The surface covered by the binder ran across a set of β-strands and onto the neighbouring helix and loops, mixing hydrophobic patches with acidic and basic side chains. It belonged to a DUF1795 domain-containing protein from an unclassified Pseudanabaena.

Target sequence: MKADNLQTYSYKSGLFELNIPEGWTPTDNSKTGEAIVLWFDPTKNALITVDIFNAPEGFDNNKMIELLKNFLKNTFGTKPGFFMEDPITQSDGSVQIVWGYLETIDGATDRIQGNSFIETVGNKVSLLTTGVLDQQFDNLREPMTRVINSYKVNASVPLP

Starting 64-residue minibinder: MKSEFEEKVIKAFNIGIKFRRLDDLLSENGKPPTWTEEQKKFAKEIIEELKEDGFLEEVEELFK

Predicted starting complex, target first:
Amino acid sequence: MKADNLQTYSYKSGLFELNIPEGWTPTDNSKTGEAIVLWFDPTKNALITVDIFNAPEGFDNNKMIELLKNFLKNTFGTKPGFFMEDPITQSDGSVQIVWGYLETIDGATDRIQGNSFIETVGNKVSLLTTGVLDQQFDNLREPMTRVINSYKVNASVPLP
Amino acid sequence: MKSEFEEKVIKAFNIGIKFRRLDDLLSENGKPPTWTEEQKKFAKEIIEELKEDGFLEEVEELFK
């Protein structure tokens, strides 16, 4: 299924919204003080995650970049073939890291390539991640870019 | 029913979130001797889960 048609997902409280490919259903794993939502491609080739939490005390740009690096290392660092590219600071101050690793799915080894974006909005930290299996990368590059560009966080809305 | 792809990715993200929560606790509240009993209990649960998932060395590195 191609992800050419996007629909707006609005978090229940209004904390964030983004456009999500049609047919991808959200899994809301939010907890007190942290909004966590995941979307999986029905064809099992891609994912999107949003994780929003309070900024730690004394949180500056260097700590923000360090947090993203550590998060990716802790999440995927033990996976075969794990790599992270150097952080890229965007014009709006958010930071992007491109990453990837090898995963075994149904006995076959596939490469997952991903993008994670961290930003501080008000007193909140937002972590947006997209991941795509290699064989679908070209098909999903443009839709995932539209997802990323549609992402908005309303920092005035309390966390759950 | 979640697929093998979904299960593996969810497990990985949960591990990353657990590490981030420990790091937040250390950054905001200092090292364990200064923690409340509630903080110690919270951290103990996360640390034991991470150790069961095979991350003993990584957890120990956080506390250095």

All structures were computed, and every statement about binding came from a prediction for the modelled interface, not from a measurement.

The starting binder engaged the target mainly through its first helix. Near the N-terminus, binder F5 sat among target F40, K44, N45, A46, I105 and I112. Further along, binder F13 lay against a patch that included target L47, T49 and F71, and binder R20 formed salt bridges with target E34 and D51. Each mutant was made from, and compared with, the best design so far, called the baseline.

The F5→Y mutant was expected to be a much weaker binder. No reliable placement on the target was found for it, so the tyrosine's contacts could not be read. The phenylalanine had occupied a largely nonpolar site, which may have had little room for an added hydroxyl or too little to offer it in place of water.

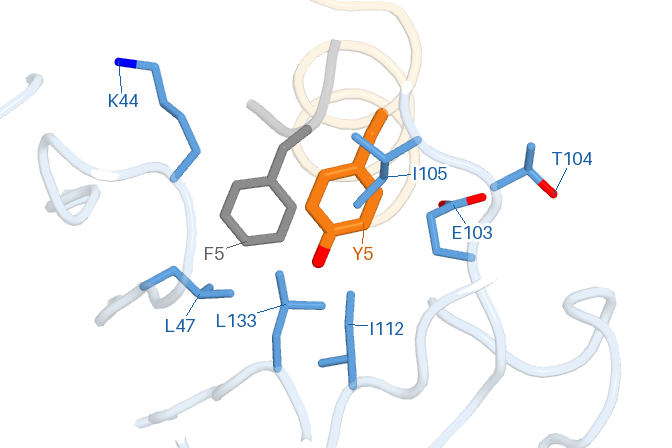
Binder F5→Y, laid onto the earlier design's pose, with the old side chain in gray, the new one in orange and target residues including K44, I105 and I112 in blue. The close-ups each come from a single predicted structure, whose polar contacts are dashed; some don't hold up in repeat predictions, and the text doesn't count them.

A12→I, in the first helix, gave a predicted loss. The isoleucine kept the alanine's contacts with target T75 and F76 and also reached K79, while neighbouring binder F13 lost touch with target T75. The bulkier, branched side chain may have altered how the helix rested on the target.

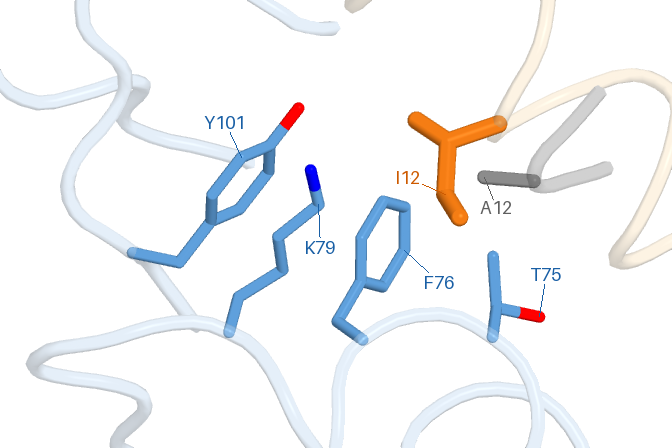
Binder A12→I beside target T75, F76, K79 and Y101.

With F5→I, the predicted loss was large, and the complex could not be modelled with confidence. Isoleucine is hydrophobic but lacks the flat ring that had lain among target F40, I105 and I112, which suggested that the site depended on shape as well as nonpolar character.

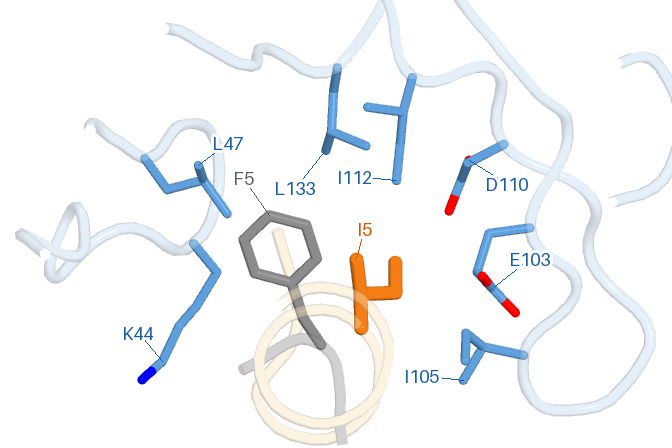
Binder F5→I with target K44, L47, I105, I112 and L133.

V9→Q, one turn along from binder F5, produced a predicted gain and became the baseline. Like the valine, the glutamine lay against target F40 and L47, but its amide also formed hydrogen bonds with target Y101 and E103. The benefit probably came from reaching polar partners without giving up the nonpolar packing.

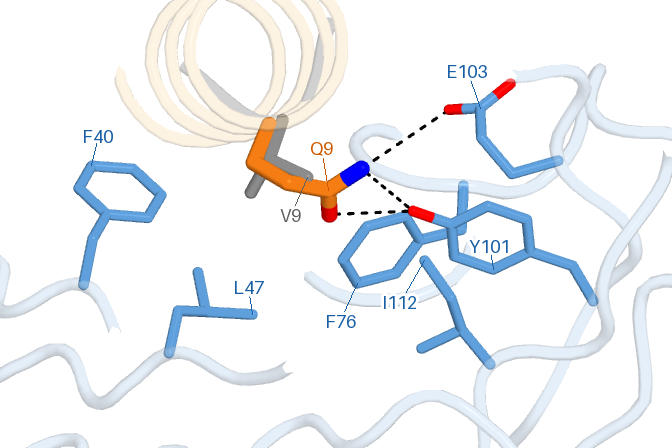
Binder V9→Q among target F40, L47, Y101 and E103.

The mutant combining E6→V and K8→A was expected to bind far more weakly and had no dependable docked structure. In the baseline, binder E6 had touched target F40 and formed a salt bridge with K44, while binder K8 had paired with target E103 and hydrogen-bonded to the backbone of T104. Neither nonpolar replacement could supply those polar interactions, although their shares of the loss could not be separated.

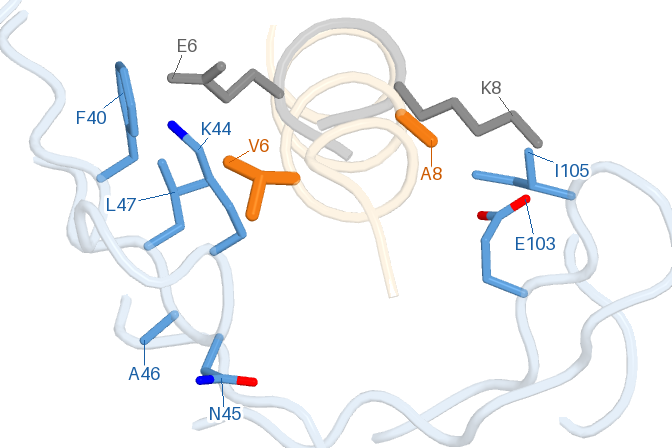
Binder E6→V and K8→A with target F40, K44, E103 and I105.

Together, F19→Y and R20→K, later in the first helix, led to a large predicted loss. The tyrosine retained the contact with target N74. The lysine still paired with target E34 and D51 and touched F53, but no longer reached L67. Elsewhere, binder Q9 lost its hydrogen bond to target E103, and binder F13 left target T75 and T129. Keeping the charge was not enough in this mutant, though either mutation could have been responsible.

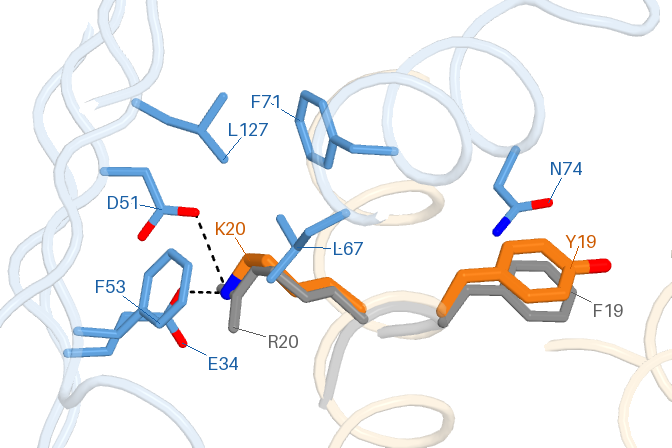
Binder F19→Y and R20→K near target E34, D51, F53, L67 and N74.

The I10→W mutant was expected to be a weaker binder. The isoleucine had touched target F40, whereas the tryptophan spread over T27, N29 and L38 as well. The contacts did not explain the loss, but covering more of the target evidently did not ensure a better prediction.

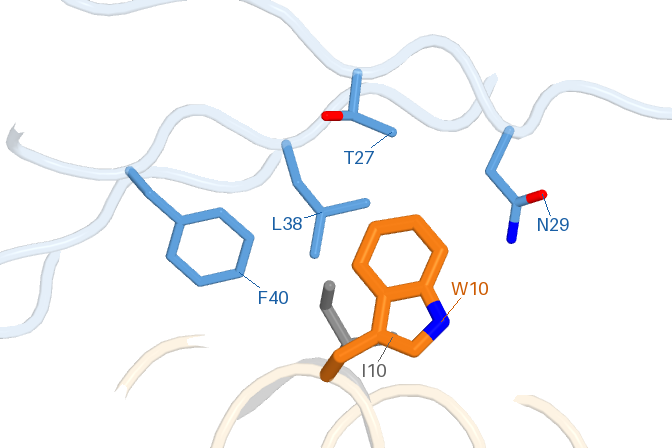
Binder I10→W with target T27, N29, L38 and F40.

R20→W brought a large predicted loss and left the binder's position uncertain. The arginine had offered a positive charge to target E34 and D51 and a long, flexible chain to F53 and L67. A rigid, neutral indole might suit those hydrophobic residues, but it could not replace the salt bridges.

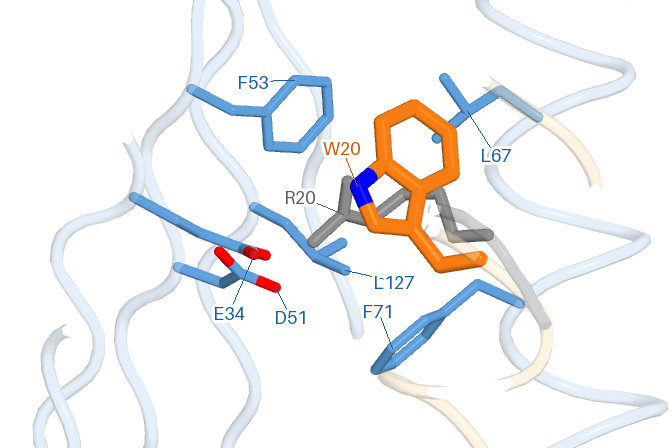
Binder R20→W with target E34, D51, F53 and L67.

S27→L in the first helix and F55→R in the third yielded a predicted gain, and both were carried forward. The serine had made no lasting contact, while the leucine rested against target P56 and K63. The phenylalanine had only grazed target T78, while the arginine donated a hydrogen bond to the backbone of N74. Binder F13 also shifted from target L47 and T75 to I36 and L38, and binder D24 met target F53. Added nonpolar packing and the new hydrogen bond were both plausible contributors, but neither mutation was tested alone.

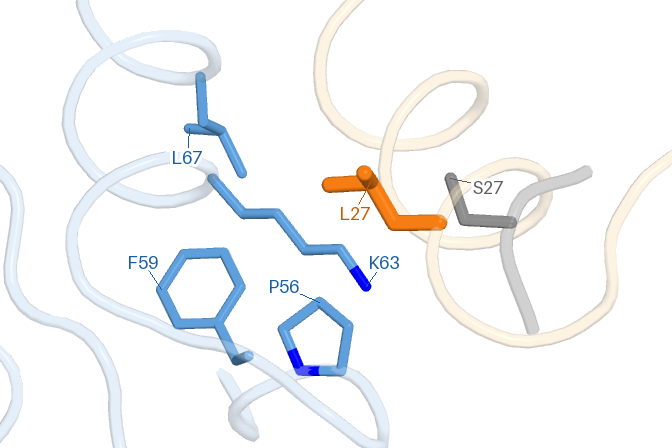
Binder S27→L beside target P56, F59, K63 and L67.

The R21→K and R55→E mutant was expected to be a weaker binder than this new baseline. The lysine kept the salt bridge to target E34 and stayed near the like charge of K31, although it no longer packed against that residue. The glutamate, which lacks arginine's hydrogen-bond donors, lost the bond to the target N74 backbone and made no persistent contact. Binder F13 moved back toward its earlier partners. Either mutation might have accounted for the result.

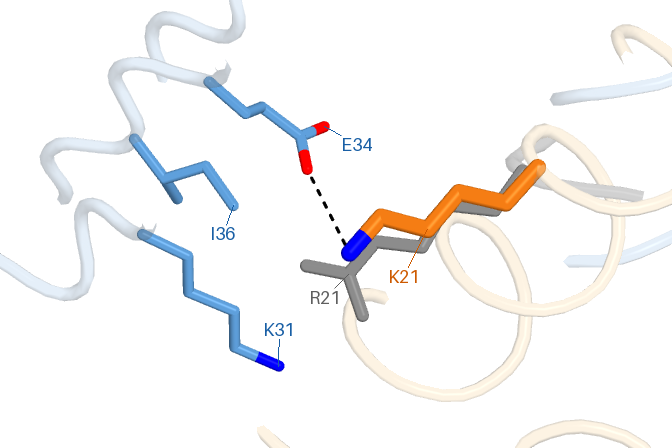
Binder R21→K with target K31, E34 and I36.

Pairing F5→Y with Q9→R resulted in a large predicted loss. The tyrosine hydrogen-bonded to the backbone of target A46 but no longer packed against N45, A46 or L133. The arginine exchanged the glutamine's hydrogen bond to target Y101 for a salt bridge with E103. Nearby, binder S3 and E4 lost contacts with target K44, I105 and D106, suggesting a displaced N-terminus. Since F5→Y alone had already fared badly, the arginine's own effect remained unclear.

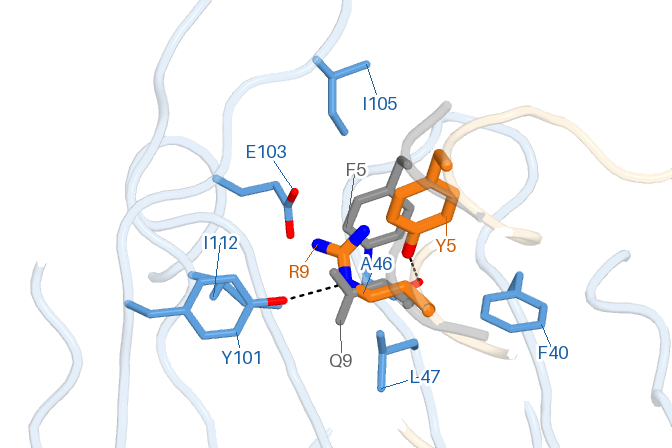
Binder F5→Y and Q9→R among target F40, A46, Y101, E103 and I105.

For E6→A, the expectation was a much weaker binder. The alanine still touched target F40 but lost both the packing and the salt bridge with K44, and binder F5 and Q9 came away from target F40. The glutamate therefore appeared to help hold this end of the helix in place, in addition to pairing with a positive charge.

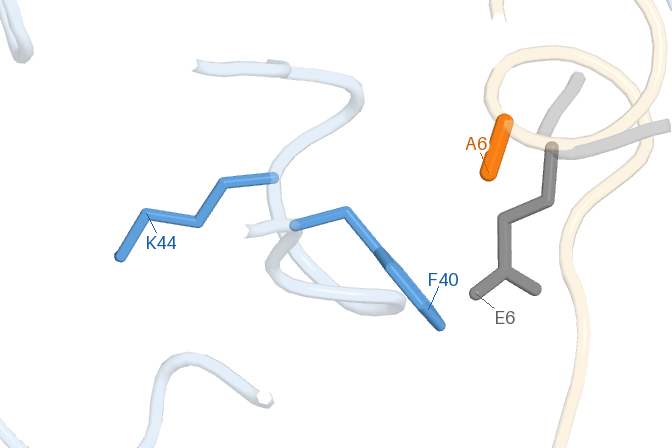
Binder E6→A beside target F40 and K44.

The R21→Y mutant was expected to be a stronger binder and was adopted as the baseline. The arginine had formed a salt bridge with target E34 but had also placed its positive charge close to target K31. The neutral tyrosine hydrogen-bonded to both and packed against E34, and binder Q9 regained its hydrogen bond to target E103. A hydroxyl that can both donate and accept probably suited this mixed-charge site better than arginine or lysine did.

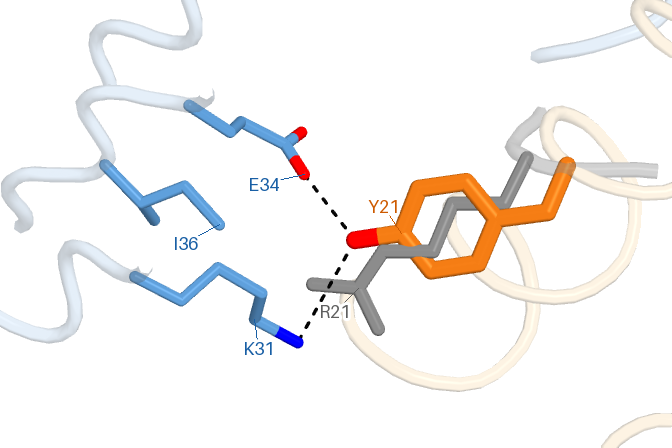
Binder R21→Y with target K31, E34 and I36.

D23→Y together with R55→Y registered a predicted loss. The aspartate had only brushed target N70 and N74, whereas binder Y23 lay against target E66, L67 and N70 and hydrogen-bonded to N70. Binder Y55 gave up the bond to the target N74 backbone and made just glancing contact with N74 and T78. Both mutants that replaced binder R55 had thus fared worse, consistent with a useful role for that bond, but each also carried another mutation.

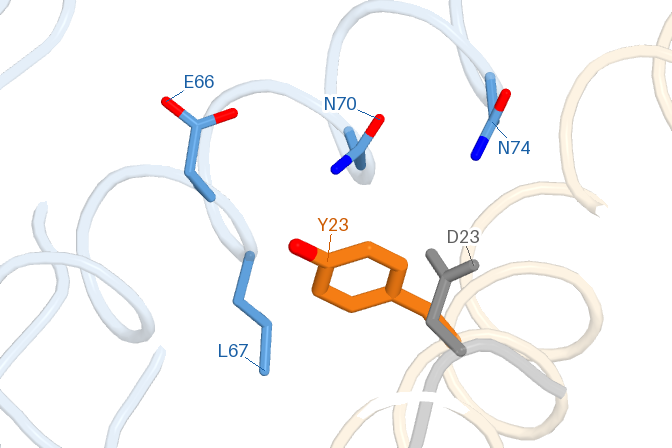
Binder D23→Y near target E66, L67, N70 and N74.

F5→A caused a large predicted loss. Of the target residues that had surrounded the ring, the alanine touched only I105. Binder E4 also lost its hold on target I105 and D106, and binder E6 stopped packing against target K44. Taken with the tyrosine and isoleucine mutants, this pointed to a pocket closely matched to phenylalanine.

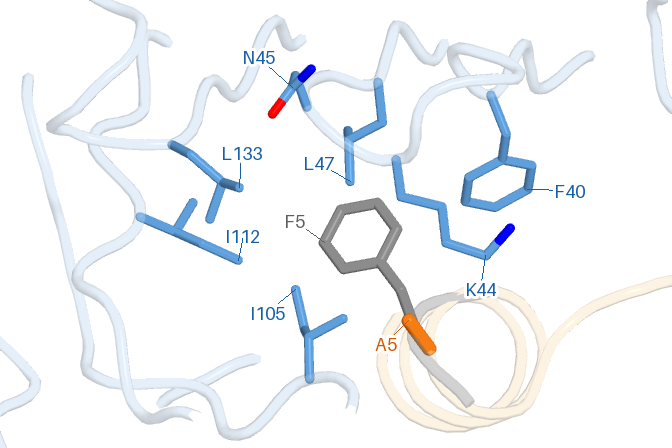
Binder F5→A with target F40, K44, N45, I105, I112 and L133.

With E6→S, the design was expected to be a far weaker binder. Like alanine, serine retained contact with target F40 but not K44, and binder F5 and Q9 again parted from target F40. A small polar group apparently could not stand in for the reach and negative charge of glutamate.

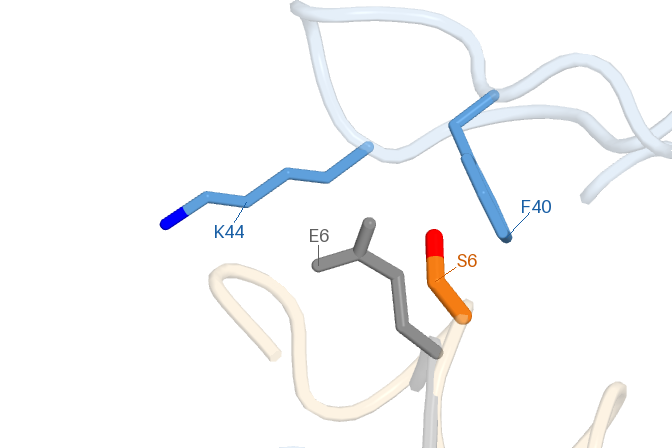
Binder E6→S beside target F40 and K44.

The R20→Y mutation carried a large predicted loss. The tyrosine preserved the packing against target F53 and L67 but not the salt bridges with E34 and D51, and binder D24 and L27 lost contact with target P56. Because its own hydrophobic contacts survived, the missing charge was the likeliest cause.

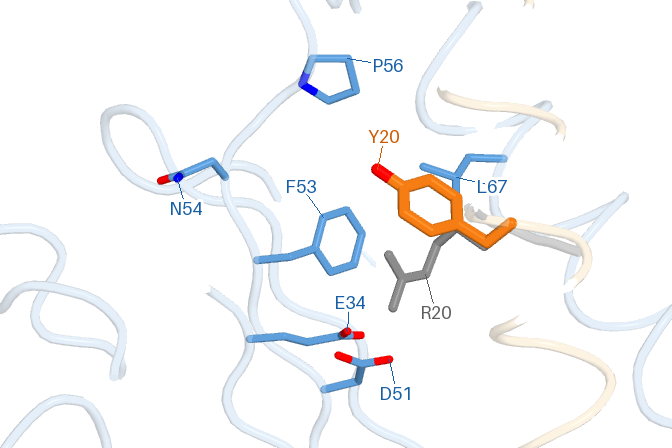
Binder R20→Y with target E34, D51, F53, P56 and L67.

D23→H and D24→E left predicted binding essentially unchanged, and the baseline was retained. The histidine settled against target L67 and N70, where the aspartate had scarcely engaged, and the longer glutamate added target F53 to the existing contact with P56. Meanwhile, binder Q9 lost its hydrogen bond to target E103 and binder L27 left target P56. These changes may have offset one another.

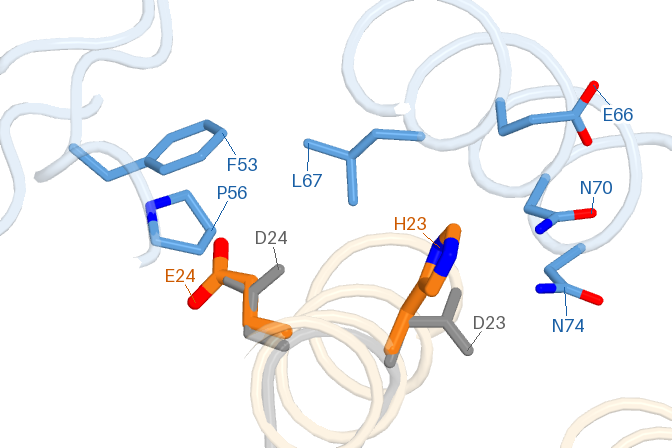
Binder D23→H and D24→E near target F53, P56, L67 and N70.

The R20→D mutant was expected to be a much weaker binder. The short aspartate lost the packing against target F53 and L67 and set a negative charge beside E34 and D51, probably turning attraction into repulsion. Adjacent binder Y21 also lost its hydrogen bond and packing with target E34.

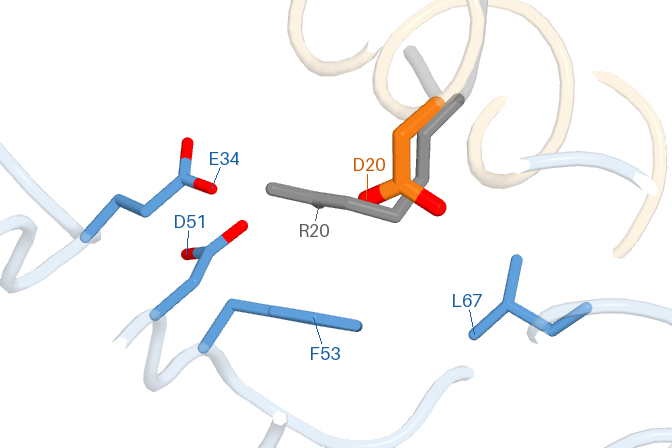
Binder R20→D with target E34, D51, F53 and L67.

The best design overall carried V9→Q, R21→Y, S27→L and F55→R. Its interface was modelled with confidence, and it was expected to be a much stronger binder than the starting design.

Final sequence: MKSEFEEKQIKAFNIGIKFRYLDDLLLENGKPPTWTEEQKKFAKEIIEELKEDGRLEEVEELFK

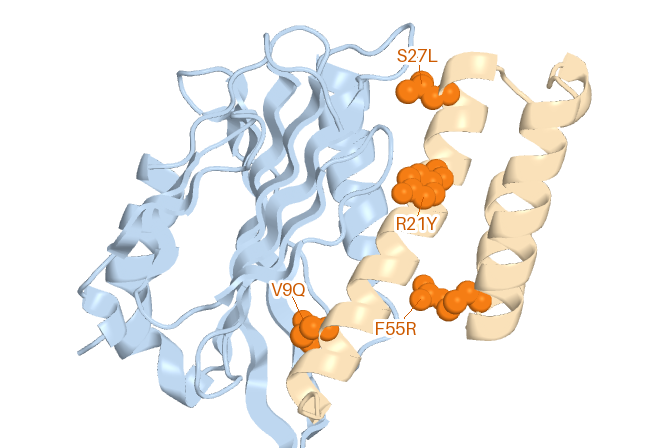
The whole final complex, with the target in pale blue, the binder in pale orange and the side chains that differ from the start as orange spheres.

The predictions favored a binder whose first helix was anchored at positions 5, 6 and 20. Position 5 called for phenylalanine in the pocket around target F40, I105, I112 and L133, with tyrosine, isoleucine and alanine all giving large predicted losses. Position 6 called for glutamate, with the length and charge to pair with target K44, over small neutral residues. Position 20 called for arginine, which paired with target E34 and D51 while lying against F53 and L67. Aromatic and acidic replacements there were strongly disfavored, as was lysine in the double mutant that contained it.

Around these anchors, the predictions favored neutral side chains able to both pack and hydrogen-bond: glutamine at binder position 9, facing target Y101 and E103, and tyrosine at position 21, between target K31 and E34. Leucine at binder position 27, against target P56, F59 and K63, and arginine at position 55, bonded to the target N74 backbone, were favored as a pair. The predictions argued against a positive charge beside target K31 and against the bulkier residues tried at binder positions 10 and 12, which touched more of the target yet were expected to weaken binding.